# Fitting a nanobody to a bacterial helix-turn-helix protein

The site on this bacterial HTH cro/C1-type domain-containing protein posed a problem of mixed chemistry. Its helices and loops placed leucine, methionine and valine among threonines, carboxylates and lysines. A binder had to cover the nonpolar surface while compensating any polar groups that it cut off from water.

Target sequence: MEFNTNMKKMFGKRLRELRTSKMLTQETVAELIDIKPENYSRIENGLSFPKPENIVKISKVLNVEIAELFQFSHLNDYDKILDAIIEKLKTDKDTTVITYKFLKSIGKL

Starting nanobody (VHH): EVQLVESGGGLVQPGGSLRLSCAASGRTFSTKAMGWFRQAPGQEREFVALIIWRSGRTDYSDSAKGRFTISRDNAKNTVYLQMNSLKPEDTGVYFCAAFDKEEVRFAYWGQGTQVTVSS

Backbone model:
């Protein structure tokens, strides 16, 4: 549930990034793919996720590969995740030990 | 079988104006949008302006806003680009394009017309 919502949010941010880089408005993209502007806006705001048919249409209108629509790791909430991990490690010895053992086991320490 | 023919390009001094035309022809031409793109040497083709055919609504790139105006003649399937206050960085080949709703992309392109802005 929470992960699905985060993915829709990240996908929407990526669409906005790609669309603005192409200098197209939401209204233009929506008209070109035959959906209502408000429905397209909801996708970019992470309030909905497009059906596969519309994913393909969006990739074509933006002239990008479908895979590029999902390249949004640079838009995640890294600082928020980092802060949460640091706070947990400062207050939970068991988690700290487990984290240390894991990182050591994969060669990251 | 859709053909796009551009005209109106040329050499112009900085600050000058040009008017480009693009006539579309074909047996069953139908499009959602027509527009203009340009390409300078060594650069990728970039969006300049478009017009949504049904509504007449227009969009412009940042570099075109305030200086260029796209318009259309529905009866002739023709679009125009009025380019004012031209700058050397506007130099390039200007392509007319038409949107194919089945392919959901600008699929029809003209051969291009050269615009050179030089003192």
């Amino acid at each position: 549930m929470e992960f699905n919502t985060n993915m829709k949010k990240m996908f929407g941010k990526r669409l906005r990034e790609l669309r603005t880089s192409k200098m197209l408005t939401q209204e233009t993209v929506a008209e070109l793919i035959d959906i209502k502007p408000e429905n397209y806006s909801r996708i970019e705001n992470g309030l909905s996720f497009p059906k596969p048919e519309n994913i393909v249409k969006i990739s074509k209108v933006l002239n990008v590969e479908i895979a590029e629509l999902f390249q949004f790791s640079h838009l995640n909430d890294y600082d928020k995740i980092l802060d949460a991990i640091i706070e947990k490690l400062k207050t939970d010895k068991d988690t700290t030990v487990i984290t240390y053992k894991f990182l050591k086991s994969i060669g990251k320490l | 079988e859709v053909q796009l023919v551009e005209s109106g390009g040329g050499l112009v001094q900085p600050g000058g104006s040009l008017r480009l035309s693009c006539a579309a022809s074909g047996r069953t031409f139908s499009t959602k949008a027509m527009g203009w793109f340009r390409q300078a040497p060594g650069q990728e083709r970039e969006f300049v302006a478009l017009i949504i055919w049904r509504s007449g609504r227009t969009d412009y790139s940042d570099s075109a806003k305030g200086r260029f105006t796209i318009s259309r003649d529905n009866a002739k399937n023709t679009v125009y680009l009025q380019m004012n206050s031209l700058k050397p960085e506007d130099t390039g080949v200007y392509f007319c394009a038409a949107f194919d709703k089945e392919e959901v992309r600008f699929a029809y392109w003209g051969q291009g017309t050269q615009v050179t802005v030089s003192s």

All structures here were predicted, and all outcomes were calculated from their interfaces rather than measured. Numbering runs sequentially along each chain, without an antibody scheme. Each mutant was compared with the parent, the best design up to that point.

## 1. D59V

D59V, in CDR2, ranked far worse than the starting design. Binder Asp59 had hydrogen-bonded to target Thr25 and Thr28 and rested against Thr25. A valine side chain cannot form hydrogen bonds, which may explain the loss, although the mutant gave no reliable binding geometry to inspect.

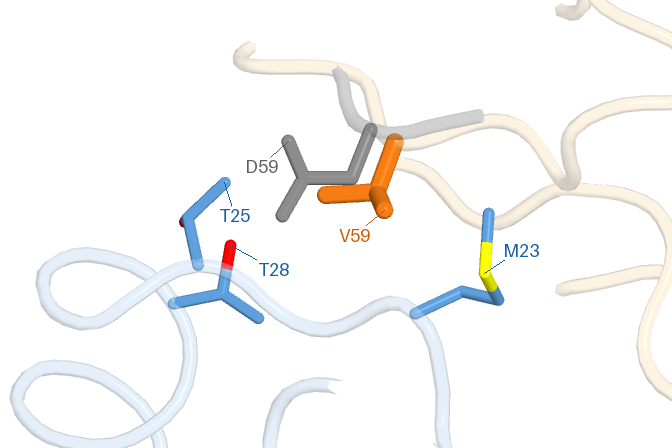
D59V, with the old side chain in gray, the new one in orange, and target Met23, Thr25 and Thr28 in blue. Each close-up shows one of several predicted models, with close polar atoms joined by dashes; a bond that most other predictions lack is treated as absent in the text.

## 2. K32L, R57P and R105G

The calculation strongly disfavored K32L, R57P and R105G together. In the parent, binder Lys32 formed a salt bridge with target Asp34, hydrogen-bonded to the Glu31 backbone and touched Leu32. Binder Arg57 paired with Glu31 and lay against Glu27, while Arg105 only grazed Lys60. Removing positive charges opposite acidic residues was a plausible cause, but the complex could not be modelled confidently and no replacement could be singled out.

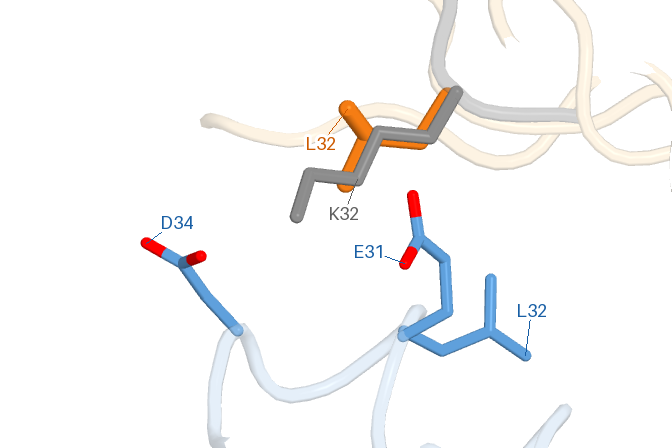
K32L beside target Glu31, Leu32 and Asp34.

## 3. I52V

I52V ranked better and became the parent. At this CDR2 position, valine lay against target Glu31 as isoleucine had. Nearby, binder Ser55 gained a hydrogen bond to Glu31, and Asp59 gained packing against target Leu24 and Thr28. The slightly smaller side chain may have let the loop settle closer.

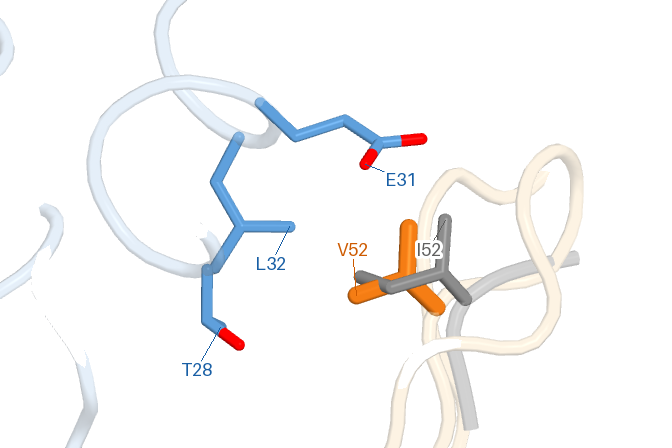
I52V with target Thr28, Glu31 and Leu32.

## 4. K32I and R105W

Pairing K32I with R105W gave a much worse ranking. Isoleucine in CDR1 could not reproduce the salt bridge from Lys32 to target Asp34, and tryptophan put a bulky ring in CDR3 where Arg105 had just brushed target Lys60. Either could have contributed, and the binder's placement was uncertain.

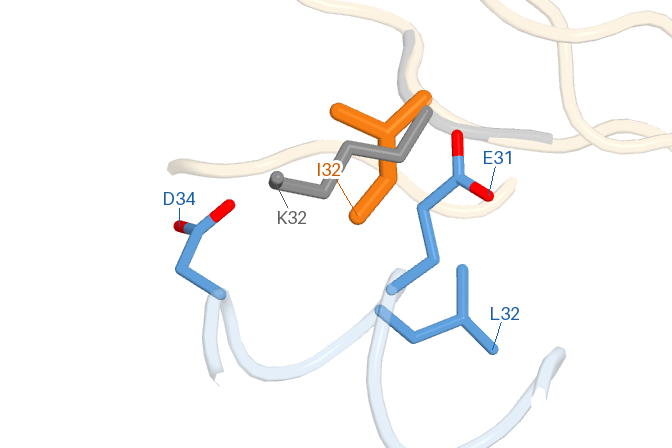
K32I laid onto the parent's pose, with target Glu31, Leu32 and Asp34.

## 5. L50F, R54L and R105N

The mutant carrying L50F, R54L and R105N fell far below the parent. Binder Leu50 had packed against target Thr28, whereas Arg54 had no persistent contact and Arg105 scarcely reached Lys60. Crowding by the larger phenylalanine was one possibility, but there was no trustworthy model of the complex to confirm it.

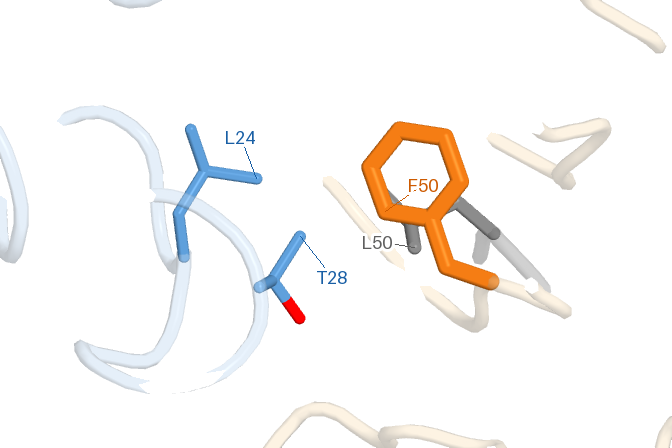
L50F near target Leu24 and Thr28.

## 6. R57G and F99L

R57G with F99L was heavily disfavored. Binder Arg57 had lain along target Glu27 and Thr28, and Phe99 in CDR3 had covered target Leu32 and Val61. Both replacements removed side-chain surface, and glycine may also have loosened CDR2. No dependable pose emerged, and their effects could not be separated.

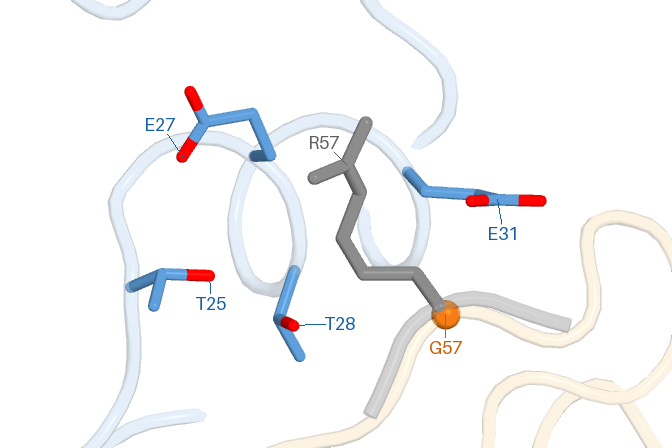
R57G with target Thr25, Glu27, Thr28 and Glu31.

## 7. V52H

On its own, V52H ranked far worse. Binder Val52 had sat against target Glu31, and with histidine the binder could no longer be placed with confidence. Since valine had also outranked isoleucine, the position seemed to offer little room for a larger, polar ring.

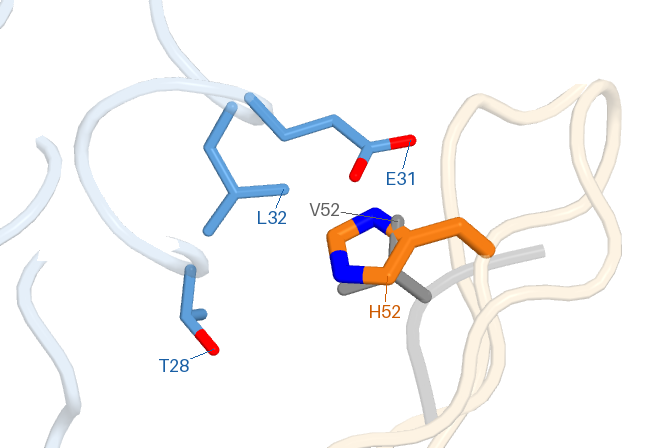
V52H beside target Thr28, Glu31 and Leu32.

## 8. V52I, S55F and F99L

A large drop in rank followed V52I, S55F and F99L. The first undid the favorable valine next to target Glu31, the second removed the hydroxyl bonded to that glutamate, and the third took the aromatic ring away from target Leu32 and Val61. Each was a plausible cost, but the predicted complex was too uncertain to apportion it.

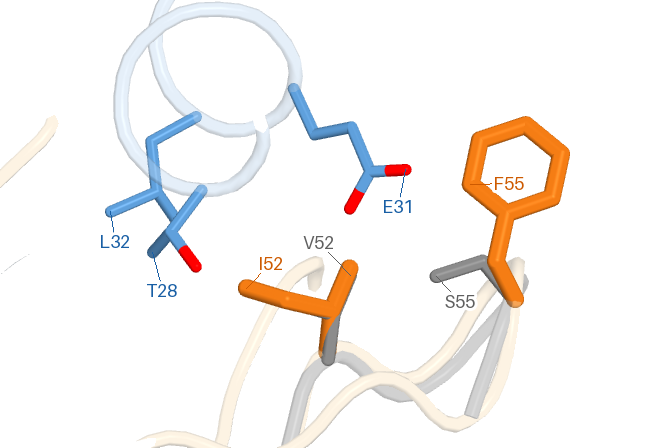
V52I and S55F with target Thr28, Glu31 and Leu32.

## 9. V104R

V104R ranked about level with the parent and was not kept. Binder Val104, in CDR3, had packed against target Lys57 and Lys60. Arginine retained those contacts and added a salt bridge to Asp34, a hydrogen bond to the Leu32 backbone and a main-chain hydrogen bond with Val61. It also brought positive charge close to Lys57, and that repulsion may have cancelled the gains.

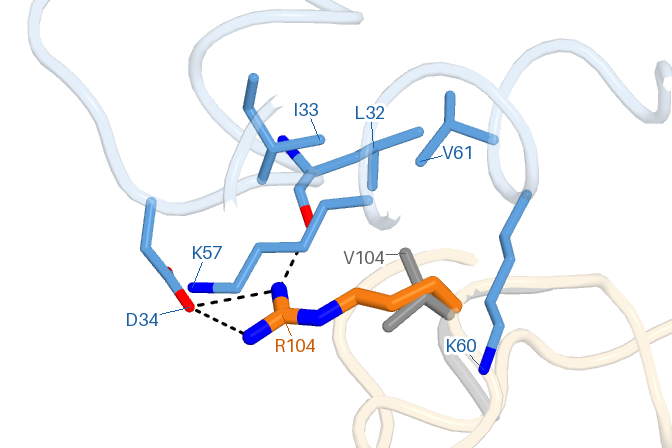
V104R among target Leu32, Ile33, Asp34, Lys57, Lys60 and Val61.

## 10. A33E and R57Y

A33E combined with R57Y ranked much worse. Binder Ala33 had made only glancing contact with target Leu32, while Arg57 had rested on Glu27 and Thr28. Both replacements made the binder more negative near an acidic surface. Repulsion was therefore a reasonable guess, though the mutant had no well-defined pose.

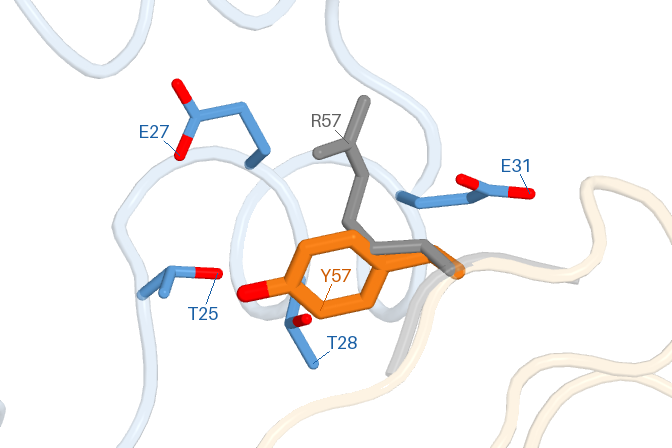
R57Y superimposed on the parent's pose, with target Thr25, Glu27, Thr28 and Glu31.

## 11. S30I and W53L

The calculation favored S30I with W53L, and both were carried forward. Neither position, in CDR1 and CDR2 respectively, held a steady contact with the target before or after. Elsewhere, binder Lys32 lost its packing against target Leu32. The contacts did not explain the improvement.

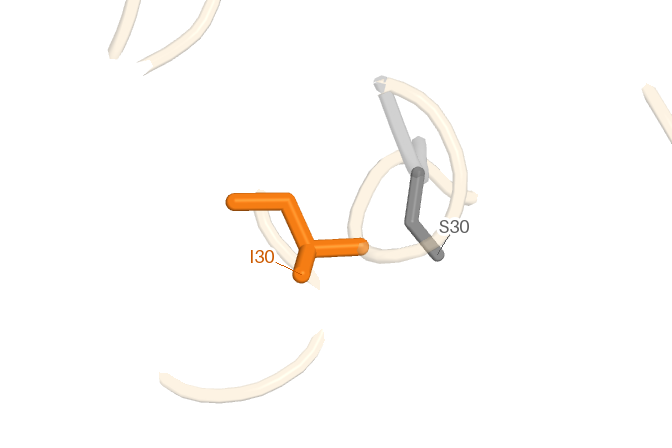
S30I, with no target residue close enough to draw.

## 12. S55P

S55P was strongly disfavored. Binder Ser55 had hydrogen-bonded to target Glu31, whereas proline merely touched it. In this pose, covering a carboxylate without donating to it was probably costly, and proline's constrained backbone may also have strained CDR2.

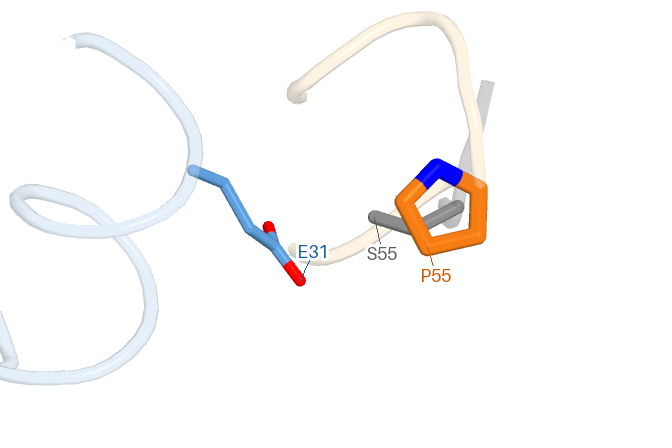
S55P next to target Glu31.

## 13. T58A

T58A left the ranking essentially unchanged, and the parent stayed. Neither threonine nor alanine at this CDR2 position consistently touched the target, which fitted the neutral result.

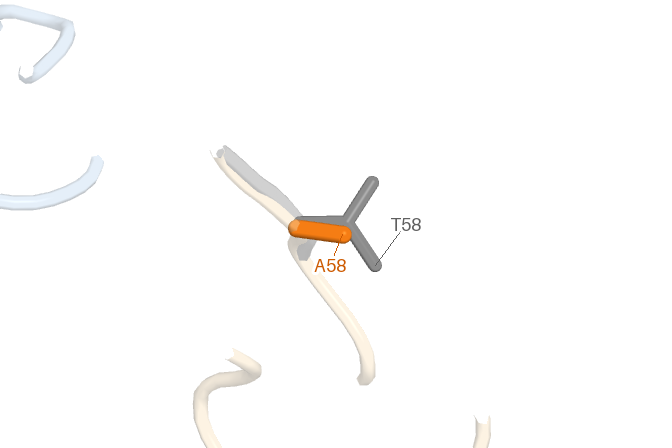
T58A, with no target residue within drawing range.

## 14. T31I and R54S

T31I with R54S was neither favored nor disfavored, and was not adopted. Neither binder position engaged the target steadily in either form. Binder Lys32 regained packing against target Leu32 and Arg57 gained packing against Glu31, without evident benefit.

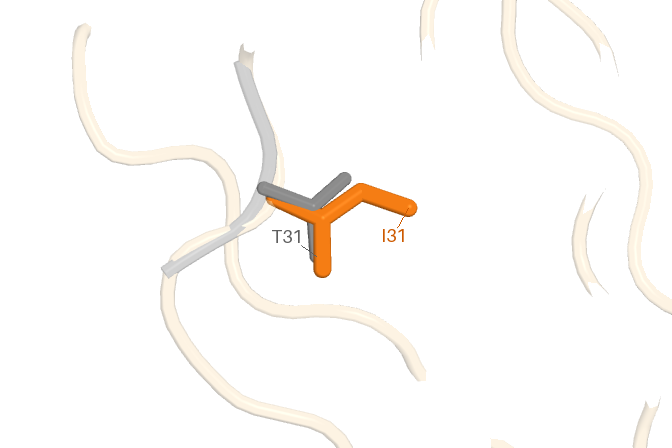
T31I in the double mutant, with no target residue near enough to show.

## 15. T31I

T31I alone also ranked about the same, so the parent was retained. Binder Lys32 again picked up target Leu32, while Ile31, like the threonine before it, made no lasting contact. Comparison with the previous mutant suggested that R54S had mattered little too.

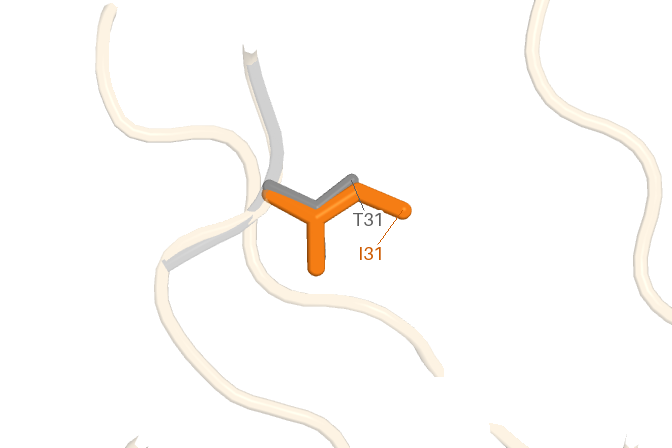
T31I alone, with no target residue close enough to appear.

## 16. T31I, T58A and D59Y

Together, T31I, T58A and D59Y ranked better and gave the new parent. Binder Asp59 had hydrogen-bonded to target Thr25 and Thr28 and packed against them and Leu24. Tyr59 instead lay across Glu27, Thr28 and Glu31 and hydrogen-bonded to Glu31. Binder positions 31 and 58 still had no steady contacts.

The pose shifted. Binder Lys32 gained packing and a salt bridge with target Glu31, and framework Glu46 reached target Met23. Binder Leu50 left Thr28, Arg57 left Glu27, and Ser55 lost its hydrogen bond to Glu31.

T31I and T58A had each been neutral, which pointed toward D59Y, but it was not tested alone and the gain belonged to the combination. Unlike valine, tyrosine offered a hydrogen-bonding group as well as a broad surface, which may explain why it was accommodated.

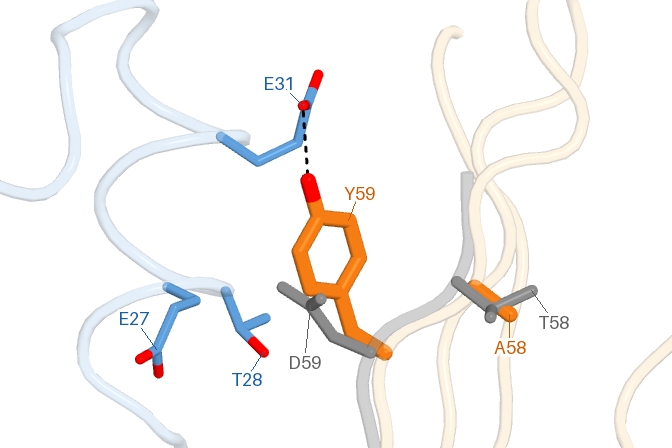
D59Y and T58A, with the old binder laid onto the new pose beside target Glu27, Thr28 and Glu31.

## 17. K32S

K32S ranked worse and was dropped. Binder Lys32 had formed salt bridges with target Glu31 and Asp34, besides packing against Glu31 and hydrogen-bonding to its backbone. Serine kept no stable contact, presumably because it lacked both the reach and the charge.

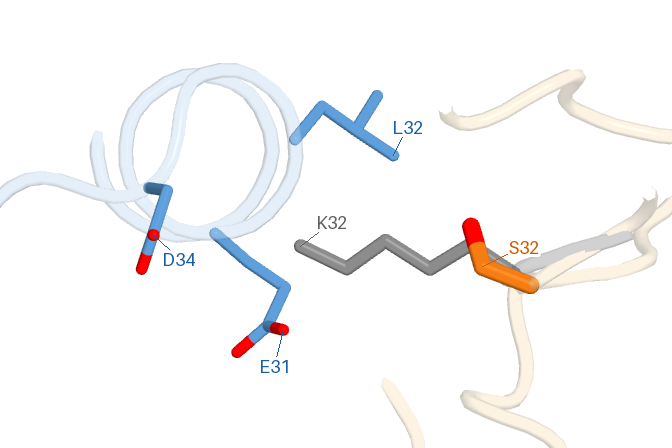
K32S with target Glu31, Leu32 and Asp34.

## The final design and what the target wants

The best design was mutant 16, which ranked far better than the start and had a confidently predicted interface. It carried S30I, T31I, I52V, W53L, T58A and D59Y.

Final sequence: EVQLVESGGGLVQPGGSLRLSCAASGRTFIIKAMGWFRQAPGQEREFVALIVLRSGRAYYSDSAKGRFTISRDNAKNTVYLQMNSLKPEDTGVYFCAAFDKEEVRFAYWGQGTQVTVSS

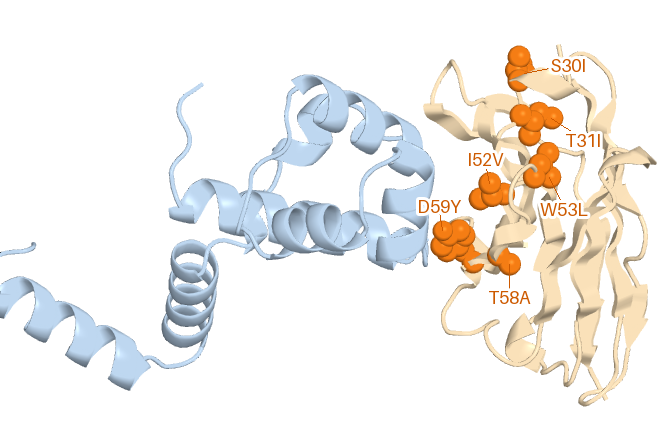
The final complex, with the target in pale blue, the binder in pale orange and side chains that differ from the start as orange spheres.

On the acidic part of the site, the predictions favored a long, positive side chain at binder position 32, facing target Glu31 and Asp34. They favored a small aliphatic residue at 52 and a hydrogen-bonding one at 59, where the best design laid tyrosine across target Glu27, Thr28 and Glu31.

The favored model covered the nonpolar surface with hydrophobic side chains. Binder Leu50, Phe99 and Phe106 met target Leu32, and Phe99 also reached Val61. Framework Phe47 covered target Met23, Leu24 and Thr28 and made a main-chain hydrogen bond with Lys22. Binder Glu46, Val104 and Arg105 rested on Met23, Lys57 and Lys60, respectively. Of these positions, only 104 was varied alone, and arginine's extra bonds near a target lysine brought no advantage.

The predictions argued against serine at binder position 32, histidine at 52, proline at 55 and valine at 59. Combinations that enlarged Leu50, shrank Phe99 or replaced Arg57 were also disfavored, although their individual costs remained unresolved.